The target was a GGDEF domain-containing protein from an Actinomycetes bacterium.

Target sequence: MENNNELFFDLFFKNNGEIDLLTGTIAPSQFNQIVRRDSQLSDRSNSKLSIICLNINISEFSILYPSEDIKLALENALIAANFELTKIFRSSDCICRISQLGFWVLVTEVNSDISKKLLKRVAEVLPDYFDIEISHRTKGQSQLDWYSQIDELHFRSN

Starting nanobody, numbered sequentially along the chain: EVQLAESGGGLVEPGGSLRLSCAASGRISSIRVMGWGRQAPGKQRELVATIFRSGITHYVDSVKGRFTISRDNAKNTVYLQMNSLKPEDTAVYYCNAARIYSEDGDFYSWGQGTQVTVSS

The predicted pose of the binder on its target:
């Protein structure tokens, strides 16, 4: 039937294989290739690899933007969020609109103190209706297992 | 941005019970997880009990079956019911909350703490 987190809105969510056409972020297919490469590099160098998950909480959003053209408001919120994210993250970090309501940001070679600072800055610039999570890849973890762990993390924390 | 106010600590005999309360104020709509940690003298702070926005709970092994965390969403208050208390439970108990979810507790805001002392 419908997706638990993304039903009802049918937002503009199309890409050309390279970028998301709404936000200009990396398309999911490209993101997946980058994660594969960076996972291999991370294992060889024993460096950290993490994904920051950012999802619009519909319940919170709907309180602020009741009953108008919520589809347009959601799309504008995603565009504005990416604009703020590009100011925070380096070119080596990869921002992907992975779903209708959310982004994944691949972050490489960042120690614990730097990642805390990044996440606090993200929390300061994004509206409160964005849920924020971070998942750290375990050395040798397959991409499928890591993605499943991220999905499980999201469901648990909601 | 989230303010946490703990209450309910005190002195209790072994085998006794206490109920801690923690009221959250401020940017409470963004809270993903709330819970309790504790710090005994000379030891590092440890997470004790956690309740997620979903209602799922988690406990450290040493308190399982004795402690129960619960939440009153209408009052934005989390409770820790502590039964069958032992001298080893003596610690300052801190309420915590986080907008950014991480299993390590790295992004938690912490309250000022309330003393729990278990002695005869």
């Amino acid at each position: 039937m419908e997706n638990n987190n993304e039903l009802f809105f049918d937002l503009f969510f199309k890409n050309n294989g390279e970028i998301d056409l709404l936000t200009g972020t990396i398309a999911p297919s490209q993101f997946n290739q980058i994660v594969r490469r960076d996972s291999q590099l991370s294992d060889r160098s024993n460096s950290k690899l993490s994904i920051i998950c950012l999802n619009i909480n519909i319940s919170e959003f709907s309180i602020l933007y009741p009953s108008e053209d919520i589809k347009l408001a959601l799309e504008n919120a995603l565009i504005a969020a990416n604009f703020e994210l590009t100011k925070i993250f380096r070119s080596s970090d990869c921002i992907c609109r992975i779903s209708q309501l959310g982004f994944w940001v691949l972050v490489t070679e960042v120690n614990s103190d730097i990642s805390k600072k990044l996440l606090k800055r993200v929390a300061e610039v994004l509206p409160d209706y964005f849920d924020i999570e971070i998942s750290h890849r375990t050395k040798g973890q397959s991409q499928l297992d890591w993605y499943s762990q991220i999905d499980e993390l999201h469901f648990r924390s909601n | 941005e989230v303010q946490l106010a703990e209450s309910g600590g005190g002195l209790v005999e072994p085998g006794g019970s206490l109920r801690l309360s923690c009221a959250a104020s401020g940017r409470i709509s963004s809270i993903r997880v709330m819970g309790w940690g504790r710090q005994a003298p000379g030891k590092q702070r440890e997470l004790v009990a956690t309740i997620f926005r979903s209602g799922i709970t988690h406990y450290v092994d040493s308190v399982k079956g004795r402690f129960t965390i619960s939440r009153d969403n209408a009052k934005n208050t989390v409770y820790l019911q502590m039964n069958s208390l032992k001298p080893e439970d003596t610690a300052v108990y801190y309420c915590n909350a986080a907008r950014i979810y991480s299993e390590d507790g790295d992004f938690y805001s912490w309250g000022q703490g309330t003393q729990v002392t278990v002695s005869s």

All structures and effects on binding described here are a model's predictions, presumably reasonable but never measured.

## Step 1: Y101A/E103Y

In the binder's CDR3, Y101 lay against target L153 and S157 and formed a backbone hydrogen bond with I132, while E103 made a salt bridge with target R156. With Y101A/E103Y, predicted binding improved, and this design became the reference, the best so far and the basis for further mutations.

A101 paired its backbone with target I134 as well as I132 and touched E133. Y103 rested on target Q149 and L153, hydrogen-bonding to their backbones. Although some contacts elsewhere were lost, relocating the aromatic ring may have seated the loop closer to the target strand. Neither mutation was tested alone.

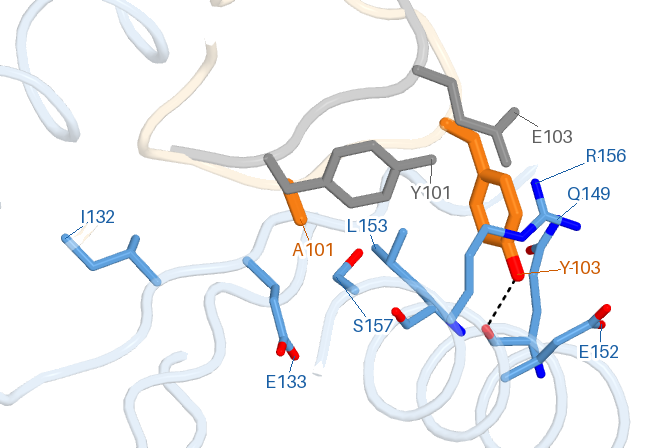
Y101A/E103Y, with old side chains gray, new ones orange, and target residues including I132, Q149 and L153 blue. In every panel, a dashed line is a polar contact in that particular model; the text goes by what most predictions agree on, which may be fewer bonds.

## Step 2: S29K/Y103T

S29K altered a CDR1 serine that only grazed target E60 and D128, and Y103T removed the ring lying on target Q149 and L153. The variant was a far poorer predicted binder, with no reliable placement on the target. Losing the aromatic contact is a plausible cause, though the lysine may have contributed.

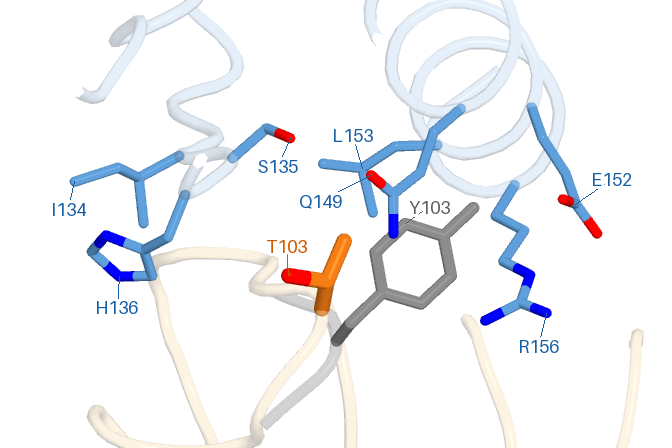
Y103T, shown with target Q149, L153 and R156.

## Step 3: I100L

I100L changed the shape of a CDR3 side chain nestled against target L119 and I132. Predicted affinity decreased sharply, and the binding mode became uncertain. Since leucine matches isoleucine in size and is similarly hydrophobic, the position of the branch probably mattered, either for fit or for keeping the backbone extended.

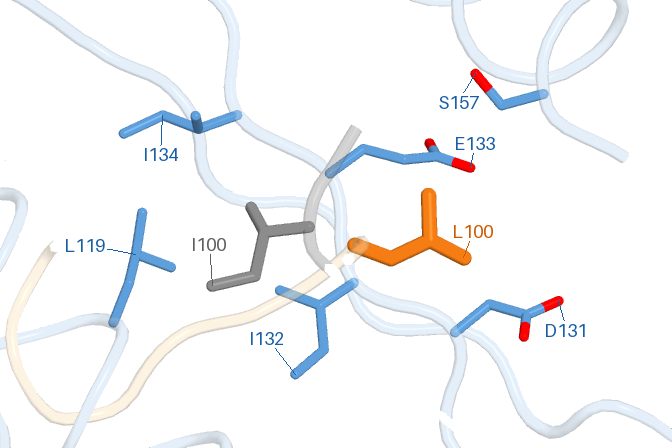
I100L overlaid on the reference pose, near target L119 and I132.

## Step 4: Y103R/F107T

Y103R/F107T replaced two CDR3 rings, the tyrosine on target Q149 and L153 and the phenylalanine on target K116, L119 and I134. This design was predicted to bind much more weakly, and no dependable complex emerged. Lost hydrophobic packing was a likely reason, but this step could not separate the two effects.

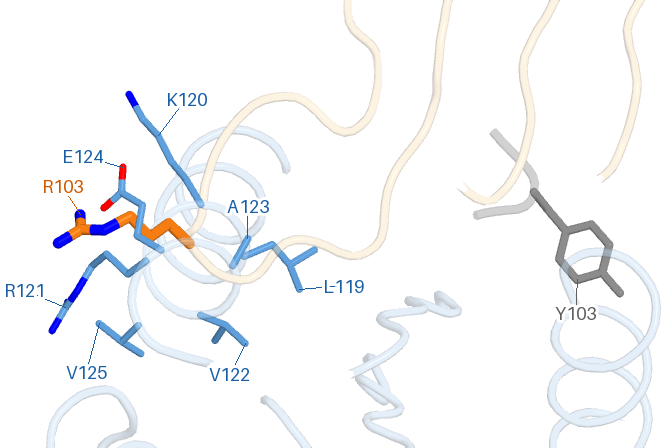
Y103R superimposed on the reference pose, with target L119 through V125.

## Step 5: F107D

F107D put a carboxylate in place of the ring that met target K116, L119 and I134. Predicted binding was greatly reduced, leaving the new contacts undefined. Any attraction to the target lysine apparently could not compensate for removing the ring and placing a charge beside nonpolar side chains.

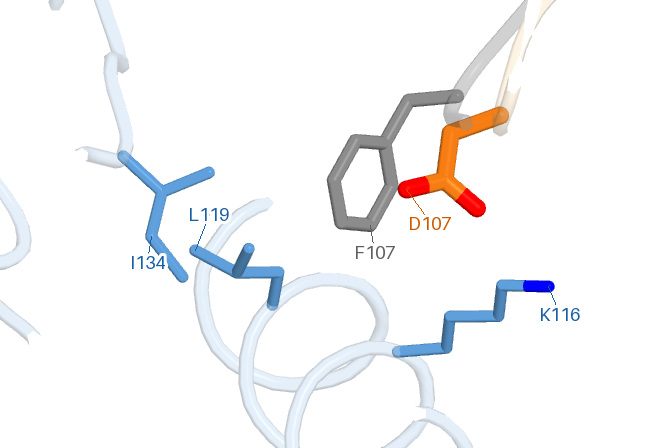
F107D laid onto the reference pose, beside target K116, L119 and I134.

## Step 6: G105A

G105A added a methyl group to a CDR3 residue that had no consistent contact with the target. The modelled interface improved, and the variant became the reference.

The alanine made no steady contact either, but its neighbours changed. Binder S102 gained a hydrogen bond to the backbone of target I134, and binder D104 touched and hydrogen-bonded to target H136, while Y103 lost its bond to the backbone of target L153. Alanine is less flexible than glycine and may have favoured a loop shape suited to the target strand.

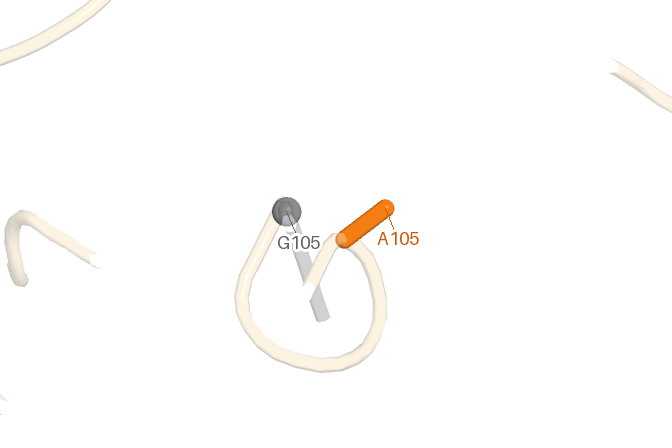
G105A, with no target residue close enough to be drawn.

## Step 7: S102Y

S102Y enlarged the serine now hydrogen-bonded to the backbone of target I134. The result was a much poorer predicted binder whose position could not be established. Tyrosine carries its hydroxyl far from the main chain, so it probably could not reproduce that bond and may have crowded the strand.

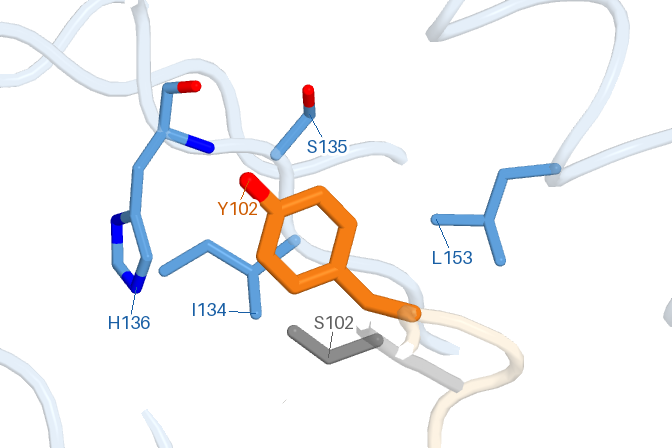
S102Y overlaid on the reference pose, near target I134, S135 and H136.

## Step 8: F52N/I100S

F52N/I100S made two nonpolar residues polar: F52 in CDR2 had leaned on target R156 and S157, and I100 on target L119, I132 and E133. Predicted affinity fell steeply, with no trustworthy arrangement of the chains. The earlier leucine result cast suspicion on I100S, although F52N could also have been costly.

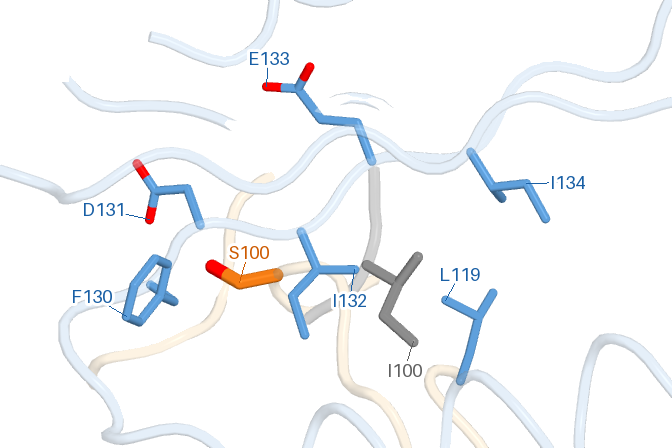
I100S placed on the reference pose, with target L119, I132 and E133.

## Step 9: F107T

F107T, this time alone, shortened the side chain that now spanned target S115, K116, L119 and I134. The modelled interface deteriorated severely and lost its defined geometry. Taken with F107D, this suggested that the patch needed a large hydrophobic group, which neither small polar residue supplied.

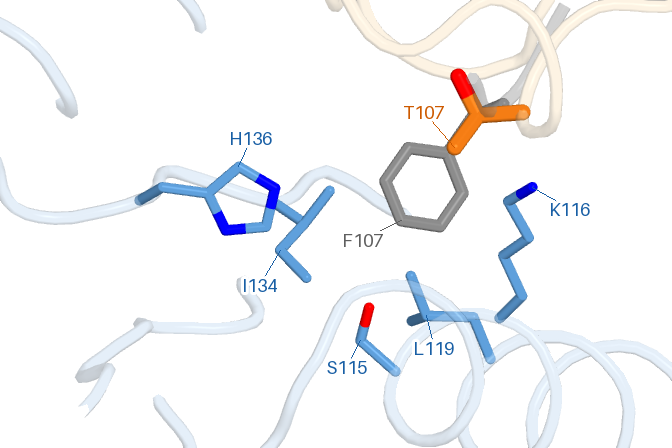
F107T superimposed on the reference pose, among target S115, K116, L119 and I134.

## Step 10: S54F

S54F replaced a CDR2 serine that sat against target R156 and hydrogen-bonded to its backbone through both main chain and side chain. Much weaker binding was predicted, without a credible pose. Phenylalanine lacks the hydroxyl and may have been too bulky for so close an approach.

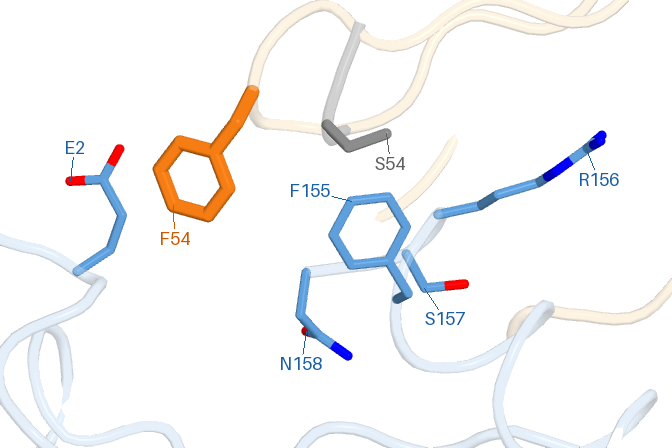
S54F, shown with target F155 through N158.

## Step 11: S54G

S54G removed the side chain from the same serine at target R156. Predicted binding was reduced, though less than with phenylalanine. Glycine only brushed target R156, S157 and N158, and the serine's hydrogen bonds disappeared, while binder R53 gained one to target N158. Both substitutions thus pointed to the value of the hydroxyl, since avoiding bulk was not enough.

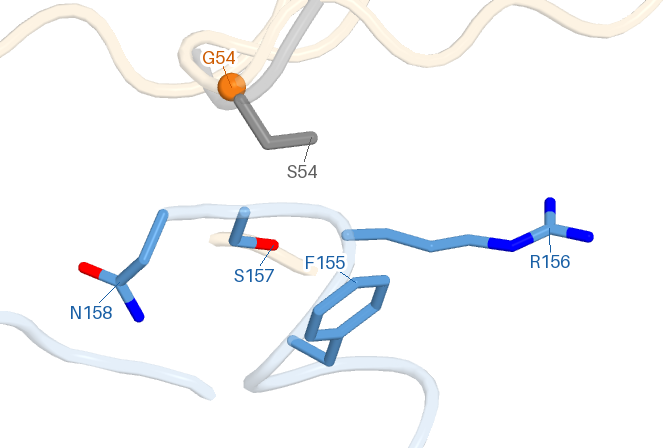
S54G beside target R156, S157 and N158.

## Step 12: R32L/I56S

R32L removed a CDR1 arginine that formed salt bridges with target D131 and E133 and hydrogen bonds to the backbones of I132 and S157. I56S trimmed a CDR2 residue touching target F155 and R156. Together they gave a far poorer predicted binder with no settled orientation. Loss of the arginine's polar network was a likely cause, possibly compounded by reduced packing at position 56.

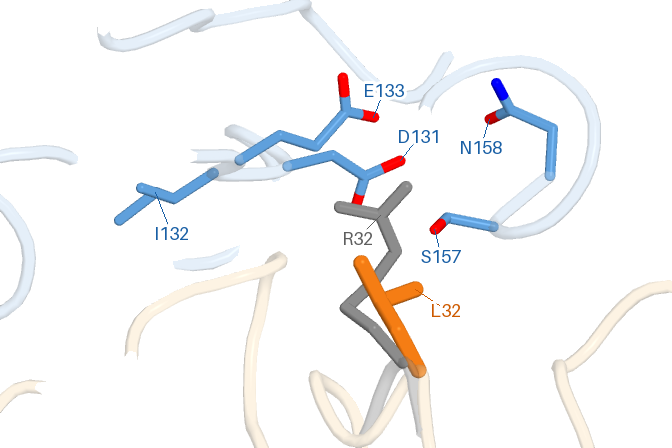
R32L overlaid on the reference pose, near target D131, E133 and S157.

## Step 13: R32I

R32I changed only the arginine that engaged target D131, I132, E133 and S157. Predicted affinity decreased greatly, and new contacts could not be assigned. A nonpolar residue here was therefore damaging even with binder I56 intact, presumably because it offered neither charge nor side-chain hydrogen bonds to the acidic patch.

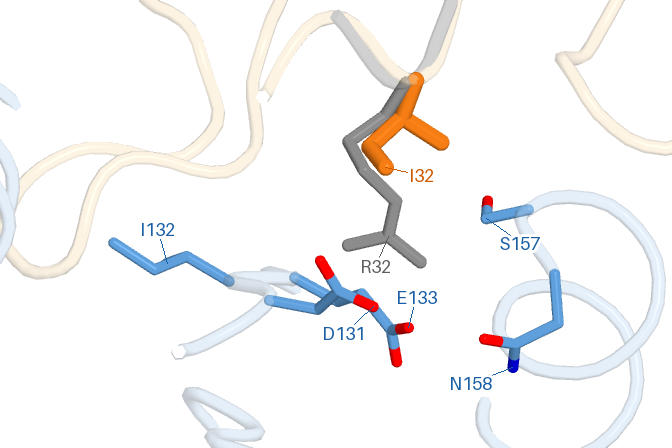
R32I laid onto the reference pose, with target D131, I132 and E133.

## Step 14: A101W/D104Y

A101W/D104Y introduced large rings in place of the alanine paired with the backbones of target I132 and I134 and the aspartate bonded to target H136. The design was predicted to bind far more weakly and could not be placed reliably. Tryptophan may have obstructed the backbone pairing, or tyrosine may have disrupted the histidine contact.

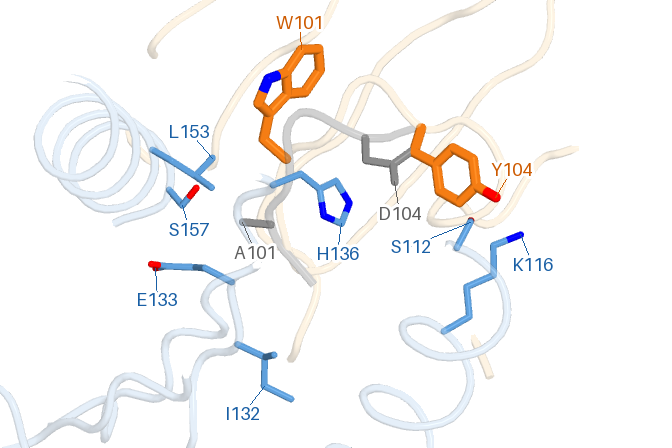
A101W/D104Y superimposed on the reference pose, with target I132, E133 and H136.

## Step 15: R53K

R53K kept the positive charge of a CDR2 residue that made a salt bridge with target D131 and a hydrogen bond to the backbone of S157. Predicted affinity increased, making this design the reference.

The lysine kept neither interaction and simply rested against target S157. Elsewhere, binder A101 gained contact with target L153, and binder D106 lost its packing against target K116. These contacts did not readily explain the gain.

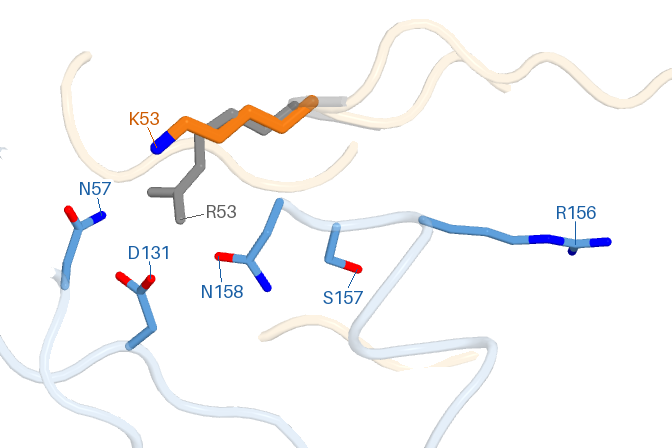
R53K near target D131, S157 and N158.

## The final design and the target's preferences

The best design carried R53K/Y101A/E103Y/G105A. It was a far better predicted binder than the starting nanobody, with a confidently modelled interface.

Final sequence: EVQLAESGGGLVEPGGSLRLSCAASGRISSIRVMGWGRQAPGKQRELVATIFKSGITHYVDSVKGRFTISRDNAKNTVYLQMNSLKPEDTAVYYCNAARIASYDADFYSWGQGTQVTVSS

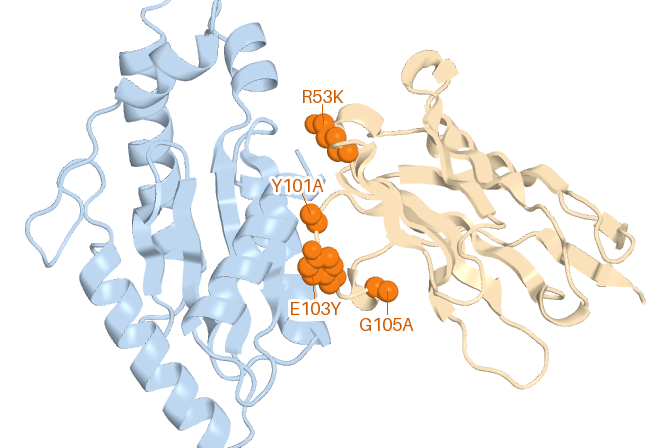
The final complex, with the target pale blue, the binder pale orange and the mutated side chains as orange spheres.

The predictions favoured a CDR3 running closely along target residues I132 to H136, with A101 pairing through its backbone, S102 and D104 supplying hydrogen bonds, and alanine preferred to glycine at 105. Around these, they favoured β-branched I100 and aromatic F107 against target L119, and Y103 against target Q149 and L153. Outside CDR3, they favoured R32 at the target's acidic patch, the small hydroxyl-bearing S54 at the backbone of target R156, and lysine over arginine at 53.

The mutations to avoid, by the same predictions, were a nonpolar residue at binder position 32, loss of the serine at 54, altered branching at 100, a bulky ring at 102, and a small polar or acidic residue at 107.